# Study Guide: An Antibody Fv Against a Clostridial DNA-Binding Protein

The target is a DNA-binding protein from Clostridia, possibly one domain of it.

Target sequence: MNYMKTGNTYILRIDRGEDIVKAVNDFCRLENITLGSLSGLGAVDSAKLGLYSIEKQEYIVNEFEGEYEITSLIGNITTKDSIPYIHMHMTISDITGAVMGGHLSEARVAVTCEIVIRTAEGTIEREPDPVIGINMMVFPESSL

Starting binder, heavy chain (H:) and light chain (L:), each numbered sequentially: VH: EVQLQQSGTVLARPGTSVKMSCKASGYLSPDDVIHWVKQRPGQGLEWIGSIRPGYRETNYKQKFKGKAKLTAVTSASTAYMEVNSLTNEDSAVYYCTRGGIYGPPEYWGQGTLVTVSA VL: DIQMTQTTSSLSASLGDRVTIGCRASQDIGNDLNWYQQKPDGAVRLLIYYANNLASGVPSRFSGSGSGTHFSLTISNLEQEDIGTYFCHQYYGSPRTFGSGTKLEIK

In silico complex, binder last:
Amino acid sequence: MNYMKTGNTYILRIDRGEDIVKAVNDFCRLENITLGSLSGLGAVDSAKLGLYSIEKQEYIVNEFEGEYEITSLIGNITTKDSIPYIHMHMTISDITGAVMGGHLSEARVAVTCEIVIRTAEGTIEREPDPVIGINMMVFPESSL
Amino acid sequence: EVQLQQSGTVLARPGTSVKMSCKASGYLSPDDVIHWVKQRPGQGLEWIGSIRPGYRETNYKQKFKGKAKLTAVTSASTAYMEVNSLTNEDSAVYYCTRGGIYGPPEYWGQGTLVTVSA
Amino acid sequence: DIQMTQTTSSLSASLGDRVTIGCRASQDIGNDLNWYQQKPDGAVRLLIYYANNLASGVPSRFSGSGSGTHFSLTISNLEQEDIGTYFCHQYYGSPRTFGSGTKLEIK
């Protein structure tokens, strides 16, 4: 992986054979990124994309092997227990142009993955929600 | 803030099994990873394995495959470890600890003492 | 398996001292290294993650440094509550592995 920083923006290139989720998590810890957004595109040869089931309190995961374009990669960066927490969704397309997507848990770069991270000052912590069962953003009390 | 409460001390006979529990005071989210760590008396820490309840995934150190079984009940915020075919070498304190998928094991339970004697 | 070596098994120091505990990995692990403190009663606490990030609620007299294969934990201005055993821990690869520990005692 290679990167540059300009202002509040990081430009990343994740290389063939690397995992996108691991690379972004490692990068946010390296640079101590605690609040921001990300977007990206590229190609993968392996992906695990999920749908969260509230009833089961688990992800129903679809596994993809083969050549796919990353047509969108979006996410945000917050904290959980004061450690960077990265939440990402991805869509991929196959050779026919059919599009699949979901919550990103794992993906291996096939060619390149190019990501822009935009940082902001401050922090937003996450806590597990007792009803839904996922880590939800918690906001300080604020005026409307 | 988050606490992990482990089940109590076990005195067991060789050849039997023990199942111990690790309950989070908050909720276990699908993104949580529960690790289990062994410490024999006067010795260091040894990683046994981990479970990702929200993805139904387990990982074990090779020497513990078939020896330890990790399970979880997400709705009860509880992880379990079963250790089978107990021998004296299984006498140890067993810790559970919680972290994120690529985060450090951050919160540790108090440990469960298992003593195996004839 | 990735071996984590802490050559100093025990260390004796005085209150107010600056102590440094070393850890070596058998291969390059980048920054995928944590430091844990185990108190005499058995309680375990995360001190440092990703080689040099201070965990929440940990006093700033603790610091971590290093990358690749050489890492250190430094305690400046040693206090009585710092008695315990210190473990490095790698999470670069499977299985996760700990160093053998360095026991810290107050003279």

Every structure and every verdict on binding below is computed; none comes from a laboratory measurement.

## 1. H:G100Q

H:Gly100 sits in CDR-H3 and has no steady contact with the target. Relative to the running best, here the starting binder, would H:G100Q be expected to raise or lower binding to the target?

Raise it, most likely; the predicted gain is plain, and the mutation is carried forward. H:Gln100 now rests against the target's Tyr85. A likely reason is size: glycine has no side chain to offer, while glutamine can reach across.

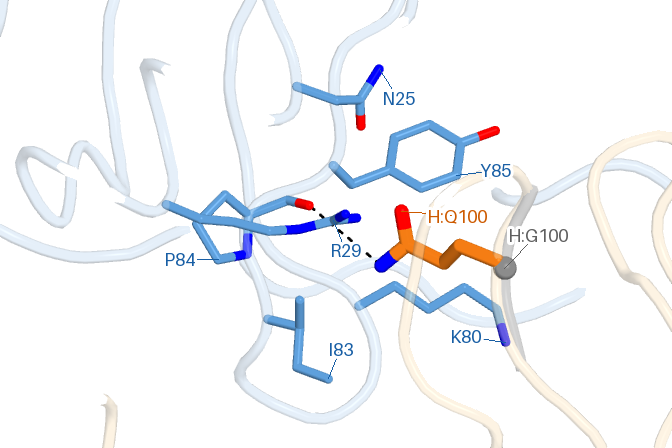
Close-up of H:G100Q, with the old side chain gray, the new one orange and target residues blue, including Ile83, Pro84 and Tyr85. Here and below, any dashes link polar atoms that lie close in one sampled model; the text goes by what most predictions agree on, which may be fewer bonds.

## 2. H:Y27S with L:Y49R

H:Tyr27, in CDR-H1, lies against the target's Pro128 and Pro130. L:Tyr49, a framework residue, covers the target's Arg29 and Ile83. Rate this pair of mutations as a modification to the binder's binding.

Harmful, most likely, by prediction, so the running best stands. H:Ser27 keeps only Pro128, and L:Arg49 keeps only Ile83. Both mutations remove an aromatic ring that covered two target residues, which may explain the loss, though the two can't be separated here.

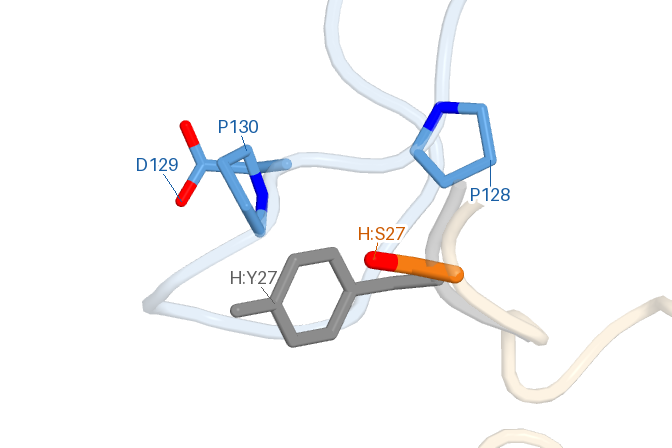
Close-up of H:Y27S near the target's Pro128, Asp129 and Pro130.

## 3. H:Y55F

H:Tyr55, in CDR-H2, nestles among the target's Tyr59, Val61 and Ser105. Would you be so kind as to say whether the H:Y55F variant is predicted to bind more tightly or more loosely than the running best?

Neither; it is expected to bind about as well, and it is not adopted. H:Phe55 touches the same three residues. The ring seems to do the work: the lost hydroxyl had no hydrogen bond to the target.

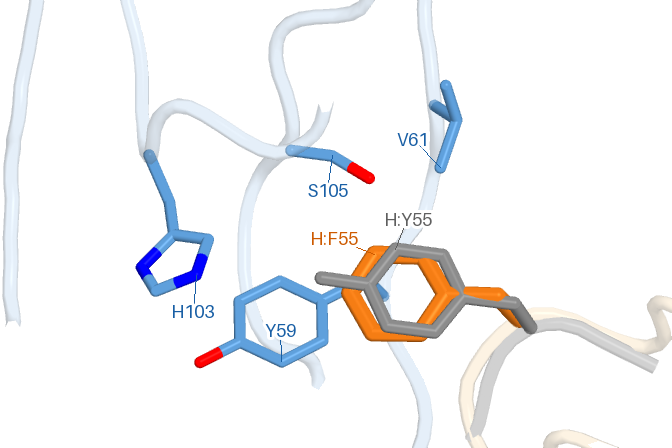
Close-up of H:Y55F beside the target's Tyr59, Val61, His103 and Ser105.

## 4. H:R52K, H:G103L and L:S56I

All three old residues have only slight contacts: H:Arg52 (CDR-H2) with the target's Ser105, H:Gly103 (CDR-H3) with its Arg29, and L:Ser56 (CDR-L2) with its Ser82. Would the three mutations together be expected to raise or lower binding relative to the running best?

Lower it, most likely, according to the prediction; none is kept. H:Leu103 gains contact with Arg29 and Ile83, and L:Ile56 with Ser82, but H:Lys52 loses its touch. Elsewhere, H:Asp32 gives up its salt bridge with the target's Lys80, and H:Gln100 leaves Tyr85. Added greasy contact probably doesn't repay the lost charge pairing.

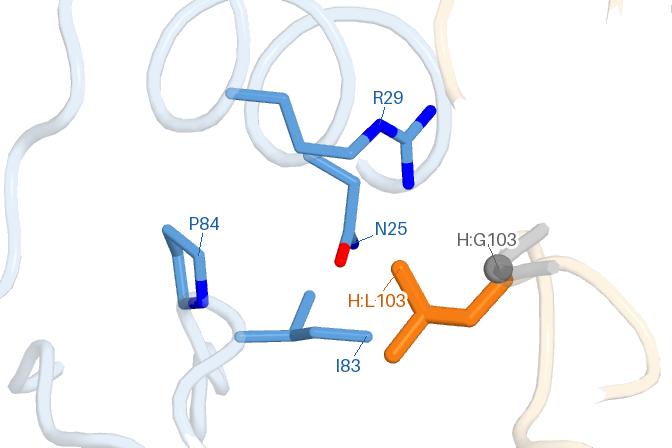
Close-up of H:G103L near the target's Asn25, Arg29, Ile83 and Pro84.

## 5. H:D31E with H:Y55F

H:Asp31, in CDR-H1, hydrogen-bonds to the target's Tyr85. H:Tyr55 has the contacts described in step 3. Rate the pair as a modification to the binder's binding.

Beneficial, most likely: a plain predicted improvement, and both mutations join the running best. H:Glu31 hydrogen-bonds to the target's Tyr59, Tyr85 and Asn135 and also lies against Tyr59 and Ile134. H:Phe55 adds His103 to its neighbors. Since H:Y55F alone changed little in step 3, the longer acid at 31 is the likelier source of the gain, though it was not tested alone.

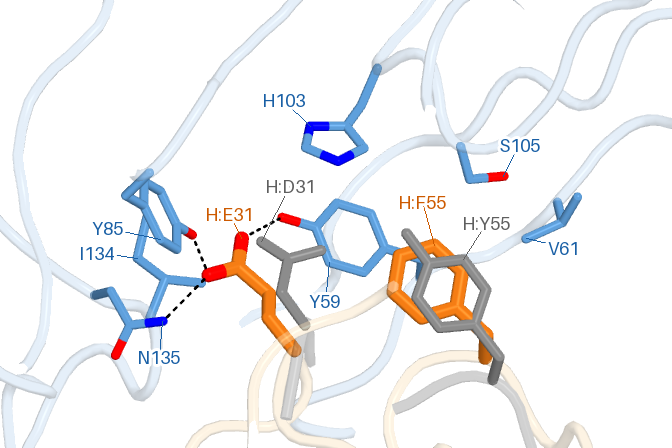
Close-up of H:Y55F and H:D31E among the target's Tyr59, Tyr85, His103, Ser105 and Asn135.

## 6. H:E106D with L:Y91Q

H:Glu106, in CDR-H3, touches the target's Ile83 but sits near Asp81, a like charge. L:Tyr91, in CDR-L3, grazes Arg29. Is this variant predicted to bind more tightly or more loosely than the running best?

Neither; it is modelled as binding about as well, and the running best is unchanged. H:Asp106 remains near Asp81 and loses Ile83, while L:Gln91 has no steady contact. H:Gln100 and H:Tyr107 also lose contacts, so the contacts don't explain why the result holds level.

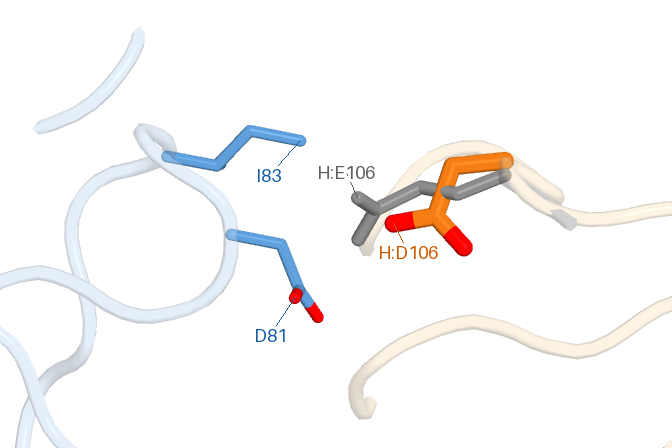
Close-up of H:E106D near the target's Asp81 and Ile83.

## 7. L:N53K

L:Asn53, in CDR-L2, hydrogen-bonds to the backbone of the target's Arg29. Would L:N53K be expected to raise or lower binding relative to the running best?

Neither; it would likely leave predicted binding unchanged, and it is not adopted. L:Lys53 reaches the backbones of Arg29 and Leu30 as well as Asn32. The extra hydrogen bonds bring no visible benefit, and the contacts don't say why.

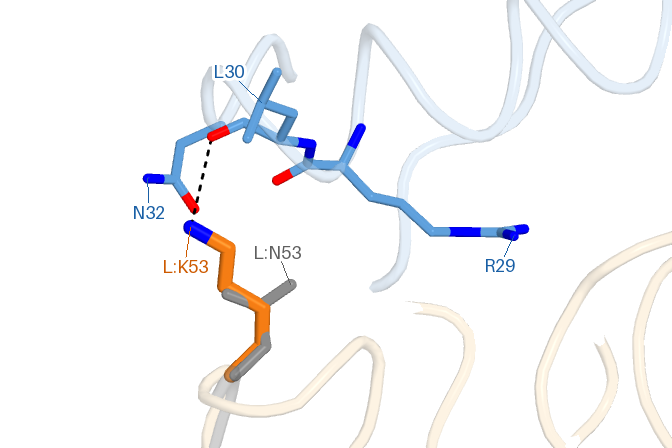
Close-up of L:N53K near the target's Arg29, Leu30 and Asn32.

## 8. H:R98Y with L:Y49E

H:Arg98, in CDR-H3, forms a salt bridge with the target's Asp81 but sits near the like-charged Lys80. L:Tyr49 covers Arg29 and Ile83. Rate the two mutations together.

Harmful, most likely, by prediction; neither is kept. H:Tyr98 hydrogen-bonds to Lys80, and L:Glu49 forms a salt bridge with Arg29 but leaves Ile83. As in step 2, removing the aromatic ring at L:49 accompanies a loss, even with a favorable charge in its place. H:R98Y may share the blame.

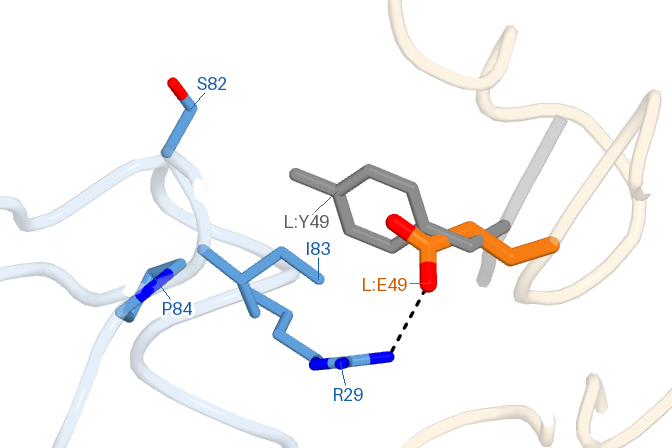
Close-up of L:Y49E near the target's Arg29, Ser82, Ile83 and Pro84.

## 9. H:E31W, H:Y102Q and H:E106Y

H:Glu31 has the polar contacts gained in step 5. H:Tyr102, in CDR-H3, covers the target's Val21 and Lys22, and its backbone hydrogen-bonds to Arg29. H:Glu106 touches Ile83 near Asp81. Is the triple variant predicted to bind more tightly or more loosely than the running best?

More loosely, unfortunately, and by a large predicted margin; the running best stays. The model can no longer place the binder reliably, so there are no new contacts to interpret. Replacing an acid that has several polar partners with a bulky, mostly nonpolar ring may contribute, but the three mutations can't be untangled.

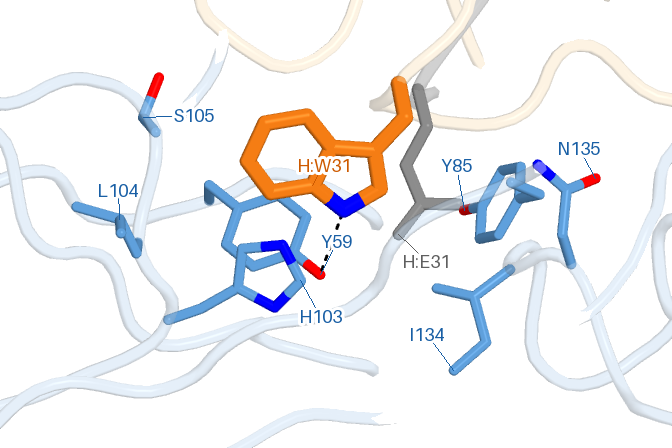
Close-up of H:E31W near the target's Tyr59, Tyr85, Ser105, Ile134 and Asn135.

## 10. H:I101R with H:E106Q

H:Ile101, in CDR-H3, only brushes the target's Asn25 and Arg29. H:Glu106 still faces Asp81 and touches Ile83. Would this pair be expected to raise or lower binding relative to the running best?

Raise it, most likely; the predicted gain is plain, and both mutations are carried forward. H:Arg101 hydrogen-bonds to the target's Ser105 and forms a salt bridge with the target's Glu106. H:Gln106 keeps Ile83 and hydrogen-bonds to the backbone of Asp81. Better charge matching at both sites is a reasonable explanation, with the credit undivided.

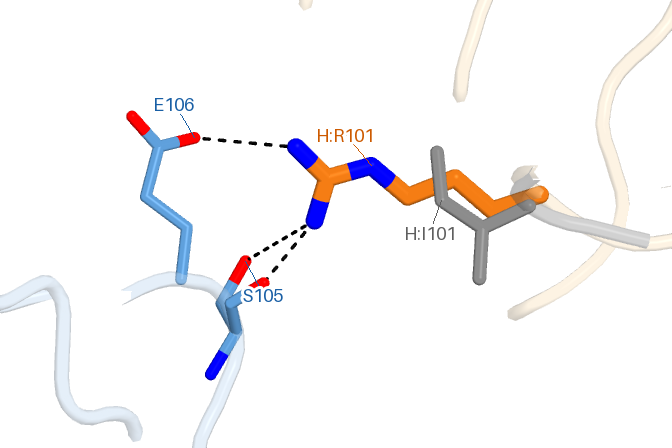
Close-up of H:I101R near the target's Ser105 and Glu106.

## 11. H:R52V, H:G54R and H:F55Y

All three lie in CDR-H2. H:Arg52 hydrogen-bonds to the target's Ser105, H:Gly54 pairs backbone to backbone with Tyr59, and H:Phe55 rests on Tyr59 and Val61. Rate the trio as a modification to the binder's binding.

Harmful, most likely, with a large predicted loss; nothing is adopted. H:Val52 has no steady contact. H:Arg54 engages Gln57 instead of the Tyr59 backbone, and H:Tyr55 keeps its neighbors. The exchange of tyrosine and phenylalanine looked neutral in step 3, so suspicion falls on losing the polar side chain at 52, the small residue at 54, or both.

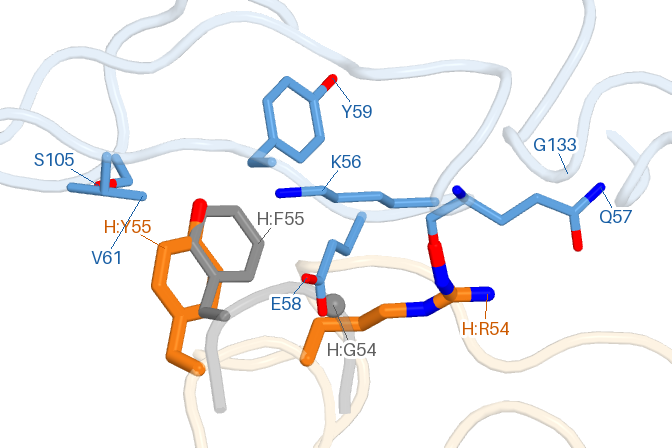
Close-up of H:G54R and H:F55Y near the target's Gln57, Glu58, Tyr59 and Val61.

## 12. H:P30A, H:P105M and L:N53K

H:Pro30 (CDR-H1) touches the target's Tyr52, Gln57 and Gly133. H:Pro105 (CDR-H3) has no steady contact, and L:Asn53 now only skims Arg29. Is this variant predicted to bind more tightly or more loosely than the running best?

More tightly, by a plain predicted margin, and all three mutations are kept. H:Ala30 holds Tyr52 and gains a backbone-to-backbone hydrogen bond with Gly133. H:Met105 still touches nothing steadily, while L:Lys53 again reaches Arg29, Leu30 and Asn32. L:N53K alone was neutral in step 7, so the smaller residue at H:30 may matter more, but H:P105M is not ruled out.

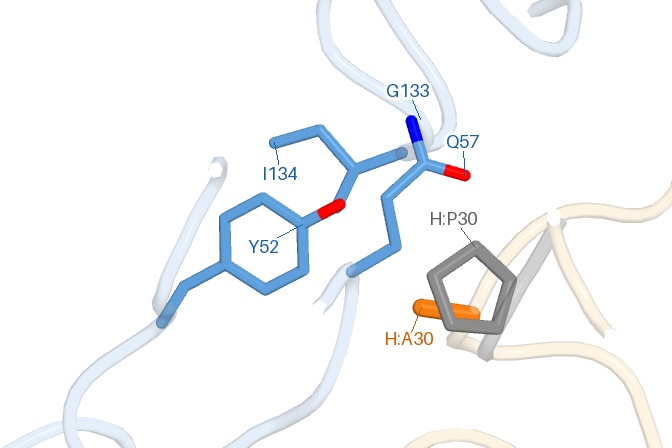
Close-up of H:P30A near the target's Tyr52, Gln57, Gly133 and Ile134.

## 13. H:R52P with L:K53Y

H:Arg52 grazes the target's Ser105. L:Lys53 hydrogen-bonds to Asn32 and to the backbones of Arg29 and Leu30. Would the pair be expected to raise or lower binding relative to the running best?

Lower it, most likely, and the computed drop is large; neither is kept. H:Pro52 has no steady contact. L:Tyr53 retains both backbone hydrogen bonds but only rests against Asn32. Contacts made by H:Ala30, H:Glu31 and H:Arg101 also thin out. Losing the long polar side chain at H:52 may contribute, as it may have in steps 4 and 11, always in company.

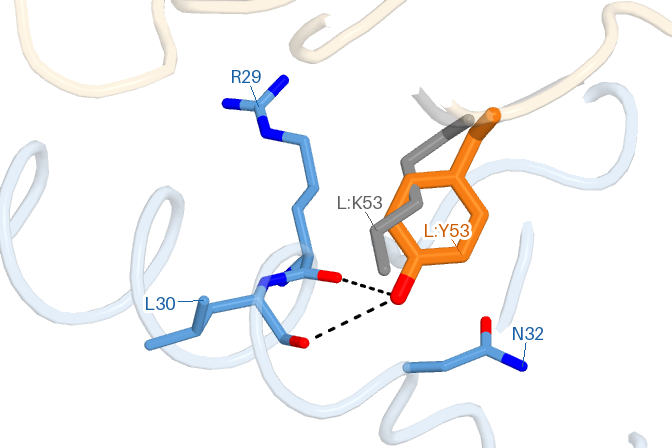
Close-up of L:K53Y near the target's Arg29, Leu30 and Asn32.

## 14. H:Y107F, L:P95V and L:R96Q

H:Tyr107, in CDR-H3, hydrogen-bonds to the target's Asp81 and lies against it. L:Pro95 and L:Arg96, in CDR-L3, have no steady target contacts. Rate the three mutations together.

Beneficial, most likely: a plain predicted gain, with all three carried forward. H:Phe107 stays against Asp81 without the hydrogen bond, and the light-chain replacements still touch nothing steadily. H:Gln106 regains Ile83 and the Asp81 backbone. These modest shifts don't clearly explain the gain.

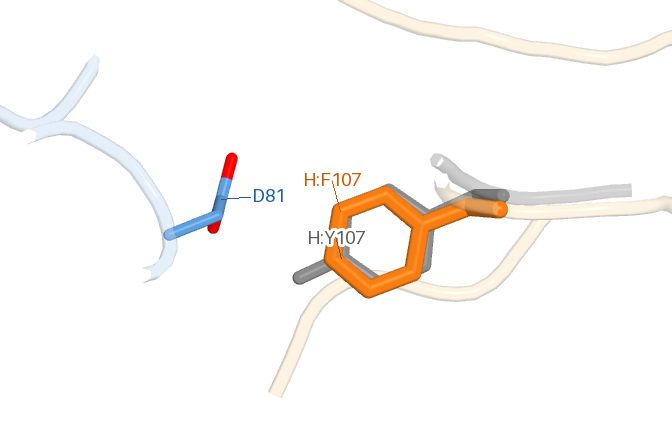
Close-up of H:Y107F near the target's Asp81.

## 15. H:F107K

H:Phe107 rests against the target's Asp81. Is H:F107K predicted to bind more tightly or more loosely than the running best?

Neither; it is expected to bind about as well, and H:Phe107 stays. H:Lys107 merely skims Asp81. Opposite charges might suggest a benefit, but no salt bridge forms in the model, which could be why nothing is gained.

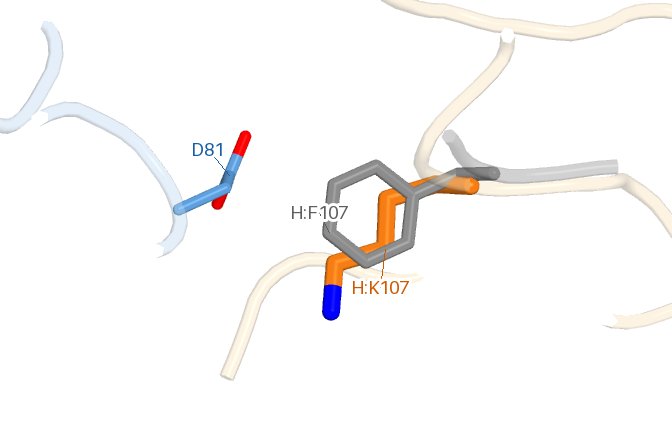
Close-up of H:F107K near the target's Asp81.

## 16. H:S29D, H:E57Y and L:Y50H

H:Ser29 (CDR-H1) touches the target's Pro128 and Ile134 and hydrogen-bonds to Asn135. H:Glu57 (CDR-H2) forms a salt bridge with Lys48, and L:Tyr50 (CDR-L2) covers Asp26, Arg29 and Leu30. Would the trio be expected to raise or lower binding relative to the running best?

Lower it, most likely, by a large predicted margin; none is adopted. H:Asp29 gains a salt bridge with Lys80, but H:Tyr57 loses the one with Lys48 and L:His50 loses Leu30. H:Ala30 and H:Glu31 also lose contacts. One new charge pair probably can't offset the combined losses, whose shares remain unknown.

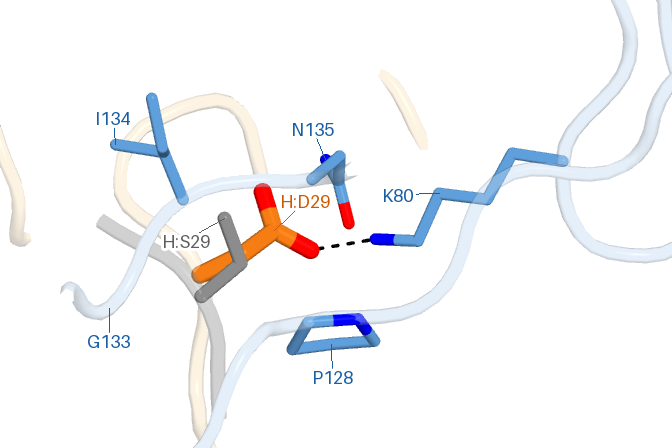
Close-up of H:S29D near the target's Lys80, Pro128, Ile134 and Asn135.

## The overall best

The running best after step 14 remains the overall best, and it is predicted to bind far better than the starting binder. It carries H:P30A, H:D31E, H:Y55F, H:G100Q, H:I101R, H:P105M, H:E106Q, H:Y107F, L:N53K, L:P95V and L:R96Q.

Final binder sequence: VH: EVQLQQSGTVLARPGTSVKMSCKASGYLSAEDVIHWVKQRPGQGLEWIGSIRPGFRETNYKQKFKGKAKLTAVTSASTAYMEVNSLTNEDSAVYYCTRGQRYGPMQFWGQGTLVTVSA VL: DIQMTQTTSSLSASLGDRVTIGCRASQDIGNDLNWYQQKPDGAVRLLIYYANKLASGVPSRFSGSGSGTHFSLTISNLEQEDIGTYFCHQYYGSVQTFGSGTKLEIK

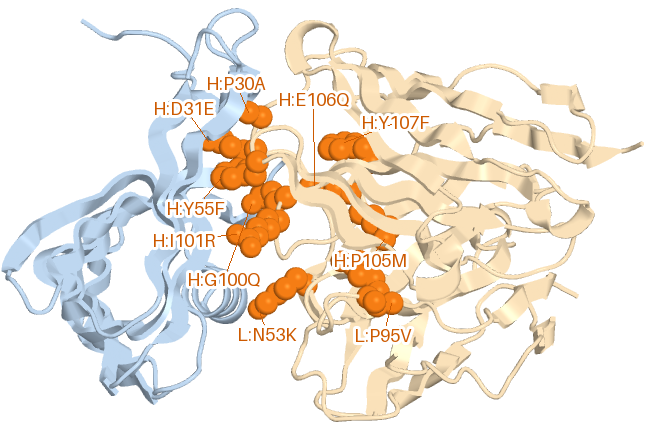
The whole final complex, with the target pale blue, the binder pale orange, and the side chains that differ from the start shown as orange spheres.

## What this target wants from a binder

The predictions favor a CDR-H1 with a small residue at H:30 and a glutamate at H:31, where it can meet the target's Tyr59, Tyr85 and Asn135. In CDR-H2, they favor an aromatic ring at H:55, with phenylalanine and tyrosine nearly interchangeable. Keeping H:Arg52, H:Gly54 and H:Glu57 looks prudent, although their replacements were tested only in groups.

In CDR-H3, glutamine at H:100 has the clearest support, having been tested alone. Arginine at H:101 suits the target's Glu106, and neutral glutamine at H:106 suits the neighborhood of Asp81, but those two arrived together. H:107 tolerates phenylalanine or lysine.

On the light chain, an aromatic ring at L:49 seems worth keeping, since both arginine and glutamate there accompanied losses. L:Tyr50 also appears useful, with less certainty. Lysine at L:53 is acceptable but showed no benefit alone.

The main things to avoid are giving up aromatic cover over Arg29 and Ile83, breaking polar contacts around H:31, and assuming that a new contact or salt bridge will repay those it displaces.